The target is a DUF1330 domain-containing protein from Acidimicrobiales, a family named for a domain of unknown function. The site poses a mixed chemical problem. Its helices offer a greasy strip, L69, L72, P73 and A76, but acidic residues crowd around it: E62 and E65 on one side, E77 on the other, and E55 in a nearby loop. A binder has to cover the grease and come to terms with the acids.

The binder is a 74-residue minibinder whose first two helices face this site. Every pose and every verdict on binding below comes out of structure prediction; none of it has been measured.

Target: MTNSNGSGPDLHVEPTRAQIERLLGAGTEGPVTMLNLLRYKDLADYSKCPELAPEATISGREAYESYSLGVLPILAELGAEVLLFGPCHPTLIGPETEAWDDIALIRYPGVDSFISMTTSEDYLAIGGHRNAALADSRLVPTGAVAP
Starting binder: MTARERVQKQIEENKKYGAKELKKYREAGDEEDARRFRADLLGKITRYIDRKPSLSDEEKTALAEEFSSFLHSQ

Predicted complex (target, then binder):
């Protein structure tokens, strides 16, 4: 069975203005680790960024790989660190319909560095690959609180 | 920026990134992590290059081989 459930309007790929404002308003100091849960489209959709589109149709996972090639050098330059990237196994506790392909944990020096990255010219030049790749995602900032 | 120029820019940025990360592994003496990192990055670059139909097969091979040689020199 092909996966057709990744294209609906209730799916989440980019933050809203209110979500960005909430992040900034929290006043979080120090490092922030961003938890990414990722679900890929079967076929990447470059309609919002046709200038990045390959001539041949590629999968969402392949598009995310292109995003990774663009963003990893940027992360390294700003002092961010990829703490974990790998496949998600089936959800043990959660709705039966919930499925994620990959998880990423990326620690940024601070919320300001994350925001600066996402608004930078270098990031904007390649960020469209992420939008093209994802059917759904979660991006959860985590605090630097001693466990 | 043209499509070719975008490809070349991505390759150069990933040479810089690869050199920086391999230096960290080298200084830590962690040869296993270095090997895994090198293989993973080369794989990503090779697949990225292969997806560019504006590049000939000869160009794709030359770019991937040059990138591989660069990483191994690090």
């Amino acid at each position: 069975m092909t996966n057709s459930n990744g294209s609906g309007p209730d799916l989440h790929v980019e933050p809203t203005r209110a979500q960005i404002e909430r992040l900034l308003g929290a006043g979080t100091e120090g490092p922030v680790t961003m938890l990414n849960l990722l679900r890929y489209k079967d076929l990447a959709d470059y309609s919002k960024c046709p200038e990045l589109a390959p001539e041949a149709t590629i999968s969402g996972r392949e598009a995310y790989e292109s995003y990774s090639l663009g963003v990893l050098p940027i992360l390294a330059e700003l002092g961010a660190e990829v703490l974990l990237f790998g496949p998600c196994h089936p959800t043990l506790i959660g709705p039966e319909t919930e499925a994620w392909d990959d998880i990423a944990l990326i620690r940024y020096p601070g919320v300001d560095s994350f925001i600066s990255m996402t608004t930078s010219e270098d990031y904007l030049a390649i960020g469209g690959h992420r939008n093209a790749a994802l059917a759904d995602s979660r991006l959860v900032p985590t605090g630097a609180v001693a466990p | 920026m043209t499509a070719r120029e975008r490809v070349q820019k991505q390759i150069e940025e990933n040479k810089k990134y690869g050199a920086k990360e391999l230096k960290k592994y080298r200084e830590a003496g962690d040869e296993e992590d270095a090997r895994r990192f090198r293989a993973d990055l080369l794989g990503k670059i090779t697949r990225y290059i292969d997806r560019k139909p504006s590049l000939s097969d000869e160009e794709k091979t030359a770019l991937a081989e040059e990138f591989s040689s660069f990483l191994h020199s690090q």

The starting binder is the first baseline. Each design changes the current baseline, and replaces it only if it is predicted to bind better.

### Design 1: positions 44 and 59

Q: Kindly let me know what you would expect K44→L together with E59→Q to do to the predicted strength of binding, if anything.

A: Probably strengthen it; the design is predicted to be better and becomes the new baseline. Binder K44, on helix 2, rests against the target's L69. L44 covers L69 too, and also reaches E65 and S68. Binder residue 59, on helix 3, has no lasting contact with the target before or after. A likely reason is that leucine suits greasy L69 better than a charged lysine does, though the two replacements are not tested apart.

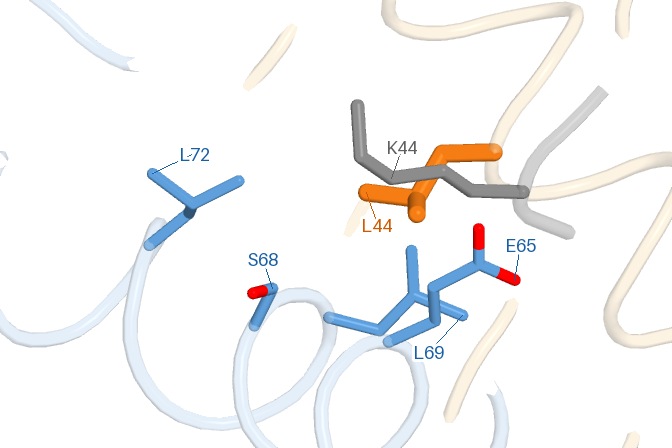
K44→L on the binder, with the old side chain in gray, the new one in orange, and target residues E65, S68, L69 and L72 in blue. Here and below, any dashes link polar atoms that lie close in one sampled model; the text counts only contacts that most of the models share.

### Design 2: position 53

Q: Could I trouble you to assess whether P53→N turns this into a better or a worse binder, as predicted?

A: Neither; it is predicted to stay comparable, and the baseline is unchanged. Binder P53 sits in the loop after helix 2, against the target's E55. N53 swaps that contact for a hydrogen bond from its own backbone to E55. One modest contact with the same target residue seems to stand in for another.

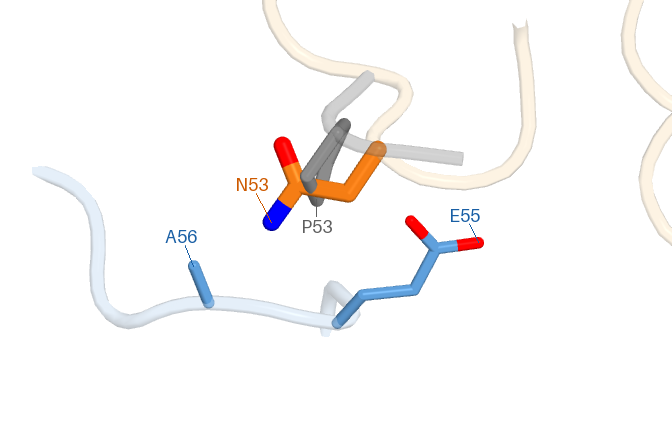
P53→N in the binder's loop, shown with target residues E55 and A56.

### Design 3: position 45, to valine

Q: Does I45→V reduce predicted binding to the target?

A: No, binding is expected to hold, and the baseline stays as it is. Binder residue 45 lies on helix 2 and touches the target's L69. Valine is slightly smaller than isoleucine but just as greasy, and it keeps that contact. The likely reading is that so small a trim costs little here.

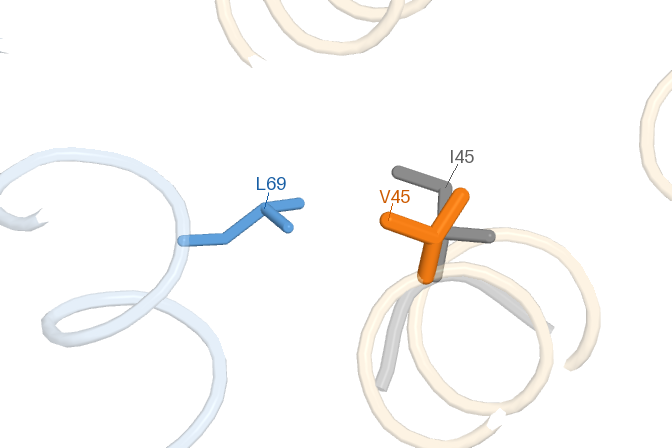
I45→V on binder helix 2, beside target residue L69.

### Design 4: position 20, to arginine

Q: Identify the impact of K20→R on the predicted binding strength of this binder.

A: Predicted binding strength is essentially unaffected, so the baseline is kept. Binder K20, on helix 1, forms a salt bridge with the target's E77. R20 preserves it and adds contact with A76, including a hydrogen bond to that residue's backbone. Both side chains are positively charged, which probably matters most beside an acid; the extra contacts bring no predicted gain.

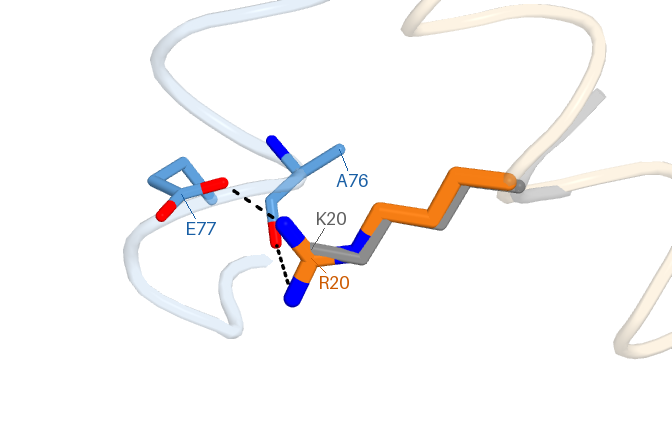
K20→R on binder helix 1, with target residues A76 and E77.

### Design 5: positions 6 and 14, to leucine and glycine

Q: hey, R6→L plus N14→G: good idea or bad idea for predicted binding?

A: Bad idea; predicted binding drops by a large margin, and the baseline stands. Both binder residues are on helix 1. R6 only grazes the target's E51, while the side chain of N14 makes a hydrogen bond to the backbone of L69. With both replaced, the model no longer places the binder with confidence, so there are no new contacts to compare. Glycine has no side chain to make that bond, which may contribute, but the pair cannot be separated.

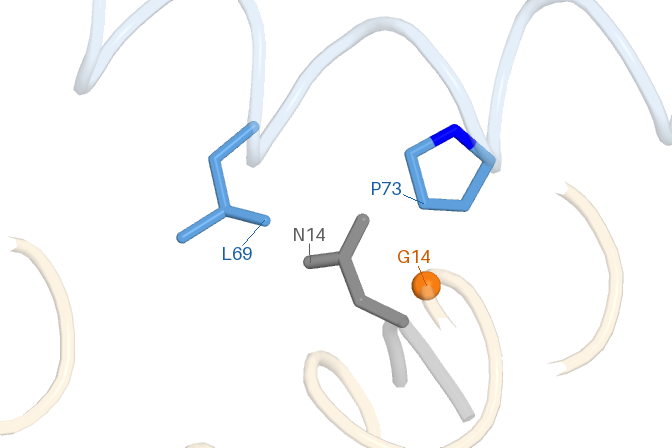
N14→G on binder helix 1, with target residues L69 and P73.

### Design 6: position 45, to methionine

Q: Kindly let me know what you would expect I45→M to do to the predicted strength of binding, if anything.

A: Probably strengthen it; this design is predicted to be better and becomes the baseline. M45 stays against the target's L69, just as I45 does, while binder Q10 loses its own contact with L69. The contact list therefore does not account for the gain. Methionine is longer and more flexible than isoleucine, so it may simply fill the space by L69 more fully.

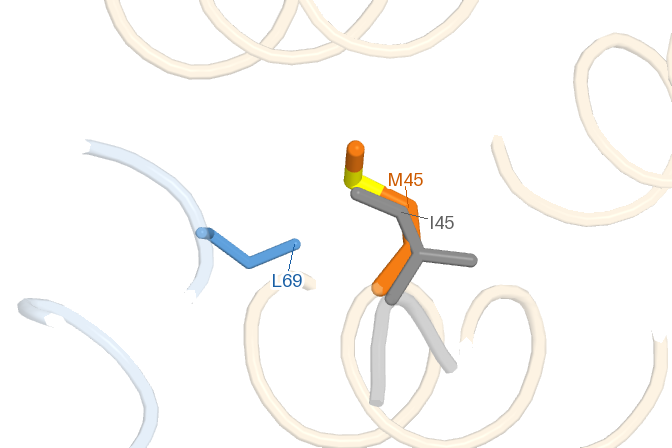
I45→M on binder helix 2, beside target residue L69.

### Design 7: positions 3 and 51, to serine and glutamine

Q: Could I trouble you to assess whether A3→S with R51→Q makes a better or a worse binder, as predicted?

A: A worse binder, by a large predicted margin, so the baseline is not replaced. Binder A3, near the start of helix 1, only brushes the target's E55, and S3 loses even that. At the end of helix 2, binder R51 lies against E62, hydrogen-bonds to its backbone and forms a salt bridge with E65. Q51 gives these up, touching I58 and hydrogen-bonding to S66 instead. Binder E13 and N14 gain contact with P73, without rescuing the prediction. Losing a positive charge among acids is a plausible cause, though A3→S comes along with it.

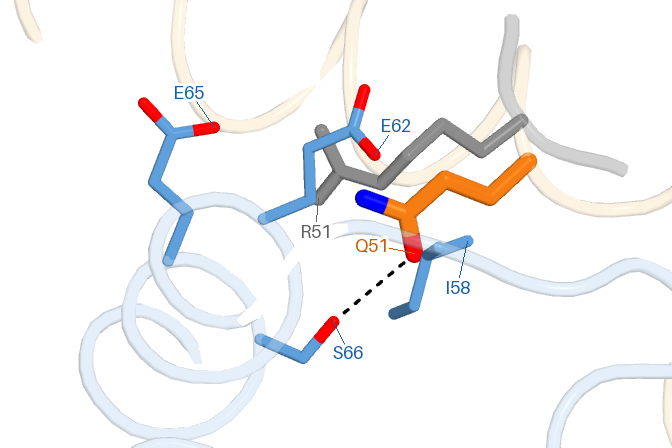
R51→Q on binder helix 2, with target residues I58, E62, E65 and S66.

### Design 8: positions 3 and 14, to valine and arginine

Q: Does A3→V combined with N14→R reduce predicted binding to the target?

A: Yes, it is predicted to reduce it, and the baseline remains. Yet the contacts look richer. Binder V3 now rests on the target's E55. R14 keeps N14's hydrogen bond to the backbone of L69 and also lies against L69 and P73, while binder L44 picks up S68. Nothing in these contacts explains the loss, and the two replacements are not tested apart. More contacts do not guarantee a better prediction.

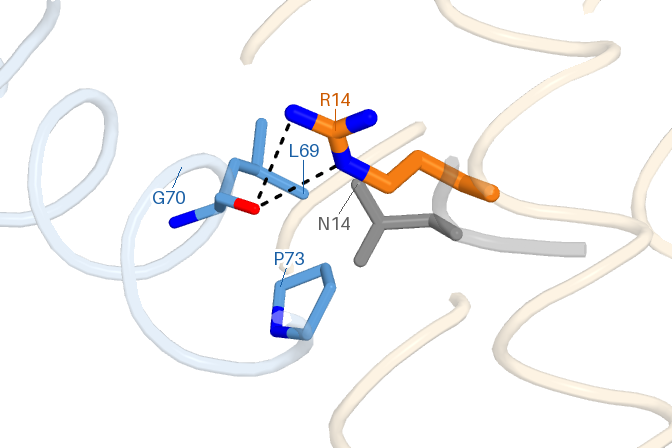
N14→R on binder helix 1, with target residues L69, G70 and P73.

### Design 9: position 42

Q: Identify the impact of L42→I on the predicted binding strength of this binder.

A: Predicted binding strength is roughly unchanged, and the baseline carries on. Residue 42 is on binder helix 2 but has no lasting contact with the target, as leucine or as isoleucine. Small shifts appear elsewhere: binder Q10 regains contact with L69, while R47 no longer rests against E65. Leucine and isoleucine are the same size and equally greasy, which fits a quiet result.

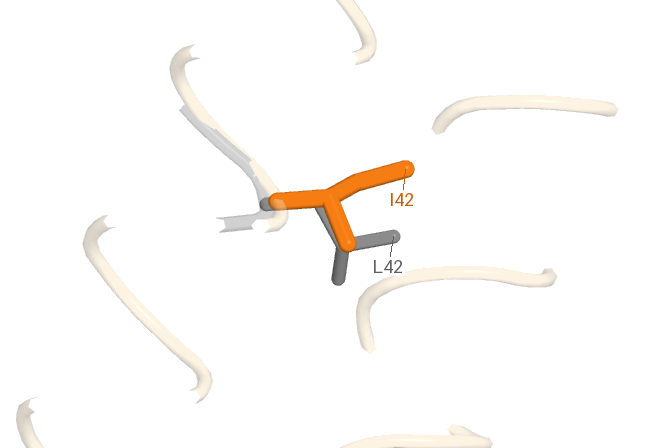
L42→I on binder helix 2, where no target residue is close enough to be drawn.

### Design 10: position 21

Q: hey, E21→D: good idea or bad idea for predicted binding?

A: Bad idea; predicted binding falls sharply, and the baseline is retained. Binder E21, on helix 1, has only a glancing contact with the target's A76, and D21 has none that lasts. The charge is the same and the side chain is just one carbon shorter. Losing so faint a touch hardly explains so large a drop, and the contacts offer no other cause.

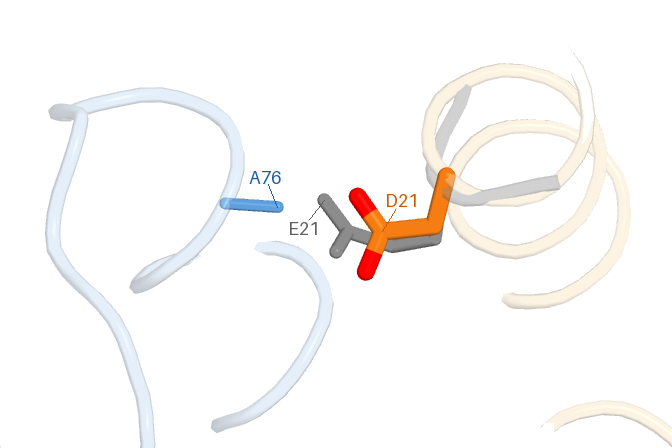
E21→D on binder helix 1, with target residue A76.

### Design 11: positions 10 and 52

Q: Kindly let me know what you would expect Q10→M and K52→V, made together, to do to the predicted strength of binding, if anything.

A: Probably strengthen it; the design is predicted to be better and becomes the baseline. Binder Q10, on helix 1, merely skims the target's L69 and G70, whereas M10 settles against L69. In the loop, K52 makes no lasting contact, and V52 just reaches E55. Nearby, binder A3 now rests on E55 and P53 on A56, though R47 gives up its packing against E65. Greasy methionine is a natural match for L69, but V52 may share the credit.

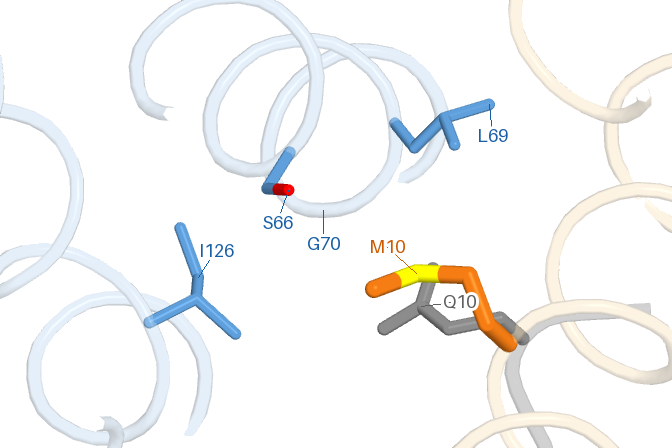
Q10→M on binder helix 1, with target residues S66, L69, G70 and I126.

### Design 12: positions 27 and 73

Q: Could I trouble you to assess whether E27→D with S73→A gives a better or a worse binder, as predicted?

A: Neither; it is predicted to stay comparable, and the baseline does not move. Binder residue 27 is on helix 1 and residue 73 on helix 3. Neither holds a contact with the target, before or after. With both side chains away from the interface, a flat outcome is unsurprising.

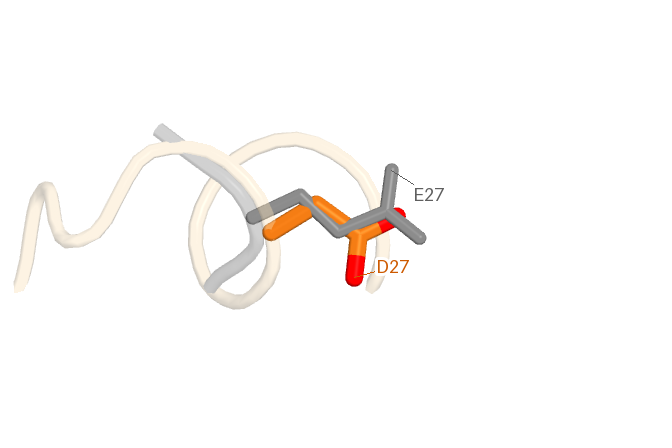
E27→D on binder helix 1, where no target residue is close enough to be drawn.

### Design 13: positions 20 and 51, to tyrosine and lysine

Q: Does K20→Y along with R51→K reduce predicted binding to the target?

A: Yes, it is predicted to reduce it, so the baseline holds its place. Binder K20 has a salt bridge with the target's E77, and Y20 has no lasting contact at all. K51 still touches I58 and E62 but loses R51's hydrogen bond to the backbone of E62 and its salt bridge with E65. The binder's A3, P53 and S54 also lose contacts with the loop at E55 and A56. New ones form elsewhere: R6 with L52, K9 with D122, M10 with G70. The two lost salt bridges are a reasonable suspect, but the blame cannot be divided between the replacements.

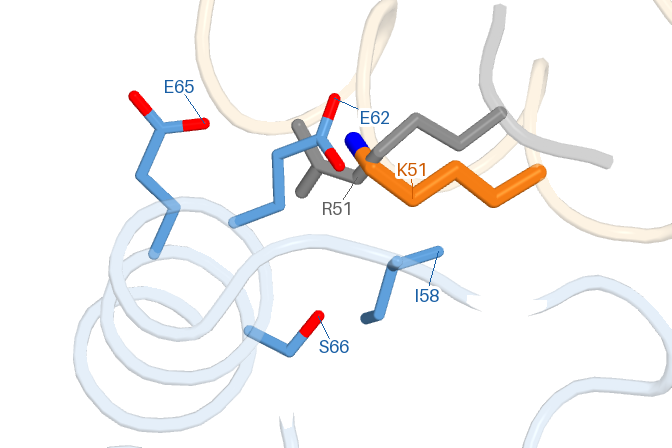
R51→K on binder helix 2, with target residues I58, E62, E65 and S66.

### Design 14: position 61

Q: Identify the impact of T61→S on the predicted binding strength of this binder.

A: Predicted binding strength is about level, and the baseline is untouched. Binder residue 61 is on helix 3, with no lasting contact to the target in either form. Serine keeps threonine's hydroxyl and drops a methyl group, a small change away from the interface.

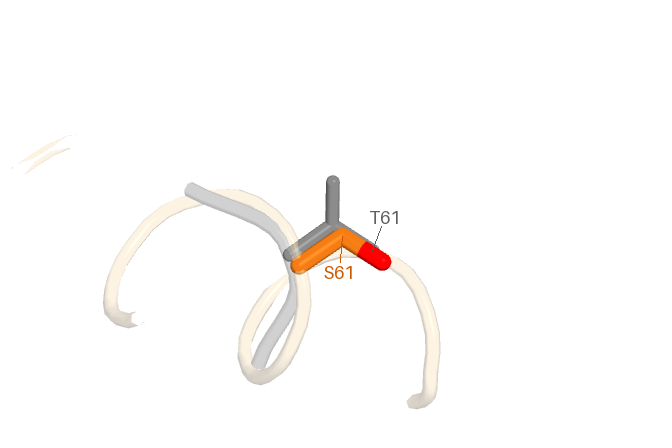
T61→S on binder helix 3, where no target residue is close enough to be drawn.

### Design 15: position 69

Q: hey, S69→N: good idea or bad idea for predicted binding?

A: Neither, really. Predicted binding holds steady, and the baseline is kept. This is the binder's own residue 69, on helix 3, not the target's L69. It makes no lasting contact with the target as serine or as asparagine. Swapping one polar side chain for another out here seems to matter little.

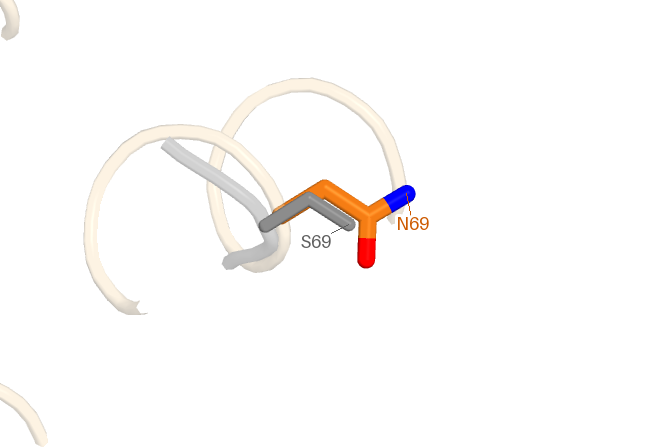
S69→N on binder helix 3, where no target residue is close enough to be drawn.

### Design 16: position 17

Q: Kindly let me know what you would expect Y17→L to do to the predicted strength of binding, if anything.

A: Probably nothing much; the design is predicted to be comparable, and the baseline stays. Binder Y17, on helix 1, covers the target's L72, P73 and A76. L17 still covers L72 and P73 but lets go of A76, which binder K20 now contacts, adding a hydrogen bond to its backbone. Greasy contact seems to be what counts here, with no clear need for an aromatic ring.

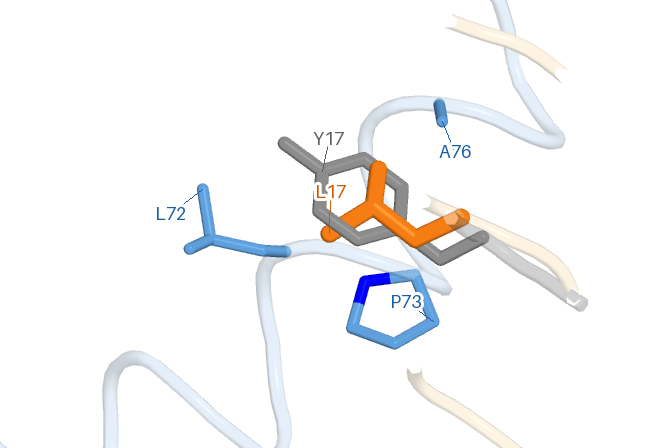
Y17→L on binder helix 1, with target residues L72, P73 and A76.

### Design 17: position 3, to arginine

Q: Could I trouble you to assess whether A3→R turns this into a better or a worse binder, as predicted?

A: Neither; it is predicted to remain comparable, so the baseline is not replaced. Binder A3 rests on the target's E55, while R3 hydrogen-bonds to the backbones of P50 and A53. Binder R6 gains L52 and the backbone of A125, and K9 gains a salt bridge with D122. Against that, binder L44 loses L69, Y48 loses S66 and P53 loses A56. The new polar contacts appear to offset the lost ones.

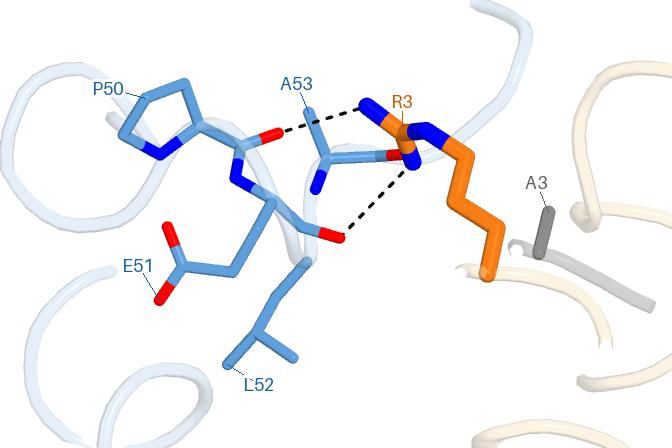
A3→R on binder helix 1, with the old binder laid onto the new pose and target residues P50, E51, L52 and A53.

### The best design

The last baseline is the best design overall. It carries K44→L, E59→Q, I45→M, Q10→M and K52→V, and is predicted to bind far better than the starting binder, with a confidently modelled interface.

Final binder: MTARERVQKMIEENKKYGAKELKKYREAGDEEDARRFRADLLGLMTRYIDRVPSLSDEQKTALAEEFSSFLHSQ

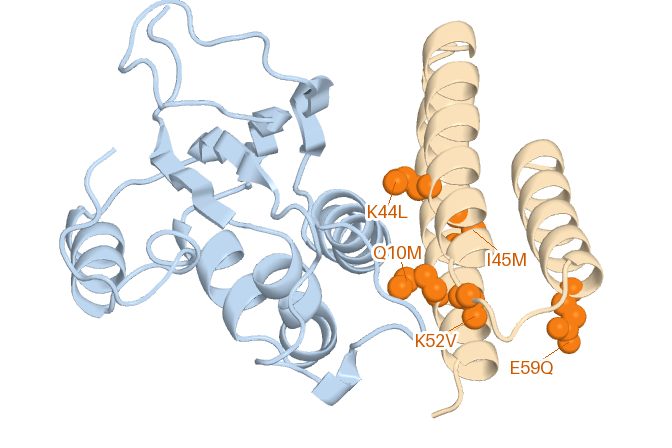
The whole final complex, with the target in pale blue, the binder in pale orange, and the side chains that differ from the start as orange spheres.

### What this target wants from a binder

The predictions favor greasy side chains around the target's L69. Binder position 45 gives the clearest case: methionine alone improves the prediction, while valine only matches isoleucine. Leucine at 44 and methionine at 10 fit the same pattern, though each arrives with a partner. Position 17 also wants grease, over L72 and P73, and leucine serves about as well as tyrosine.

Around that patch, the acids favor positive charge. Arginine at 51 looks best kept, since both designs that replace it lose the salt bridge with E65 and are predicted to be worse, though each carries a second replacement. At position 20, lysine and arginine are interchangeable beside E77; tyrosine appears only in a weaker pair. R47, which also pairs with E65, is never varied, so its value is inferred from contacts alone.

N14 is the safer choice at its position, given its bond to the backbone of L69. Both designs that change it are predicted to be worse, but neither isolates it. Position 3 tolerates arginine, and 53 tolerates asparagine.

What to avoid is giving up charge beside the acids, or judging a design by its number of contacts. E21 is best left alone, even though its contacts do not show why. Small changes on helix 3, away from the interface, are predicted to do little.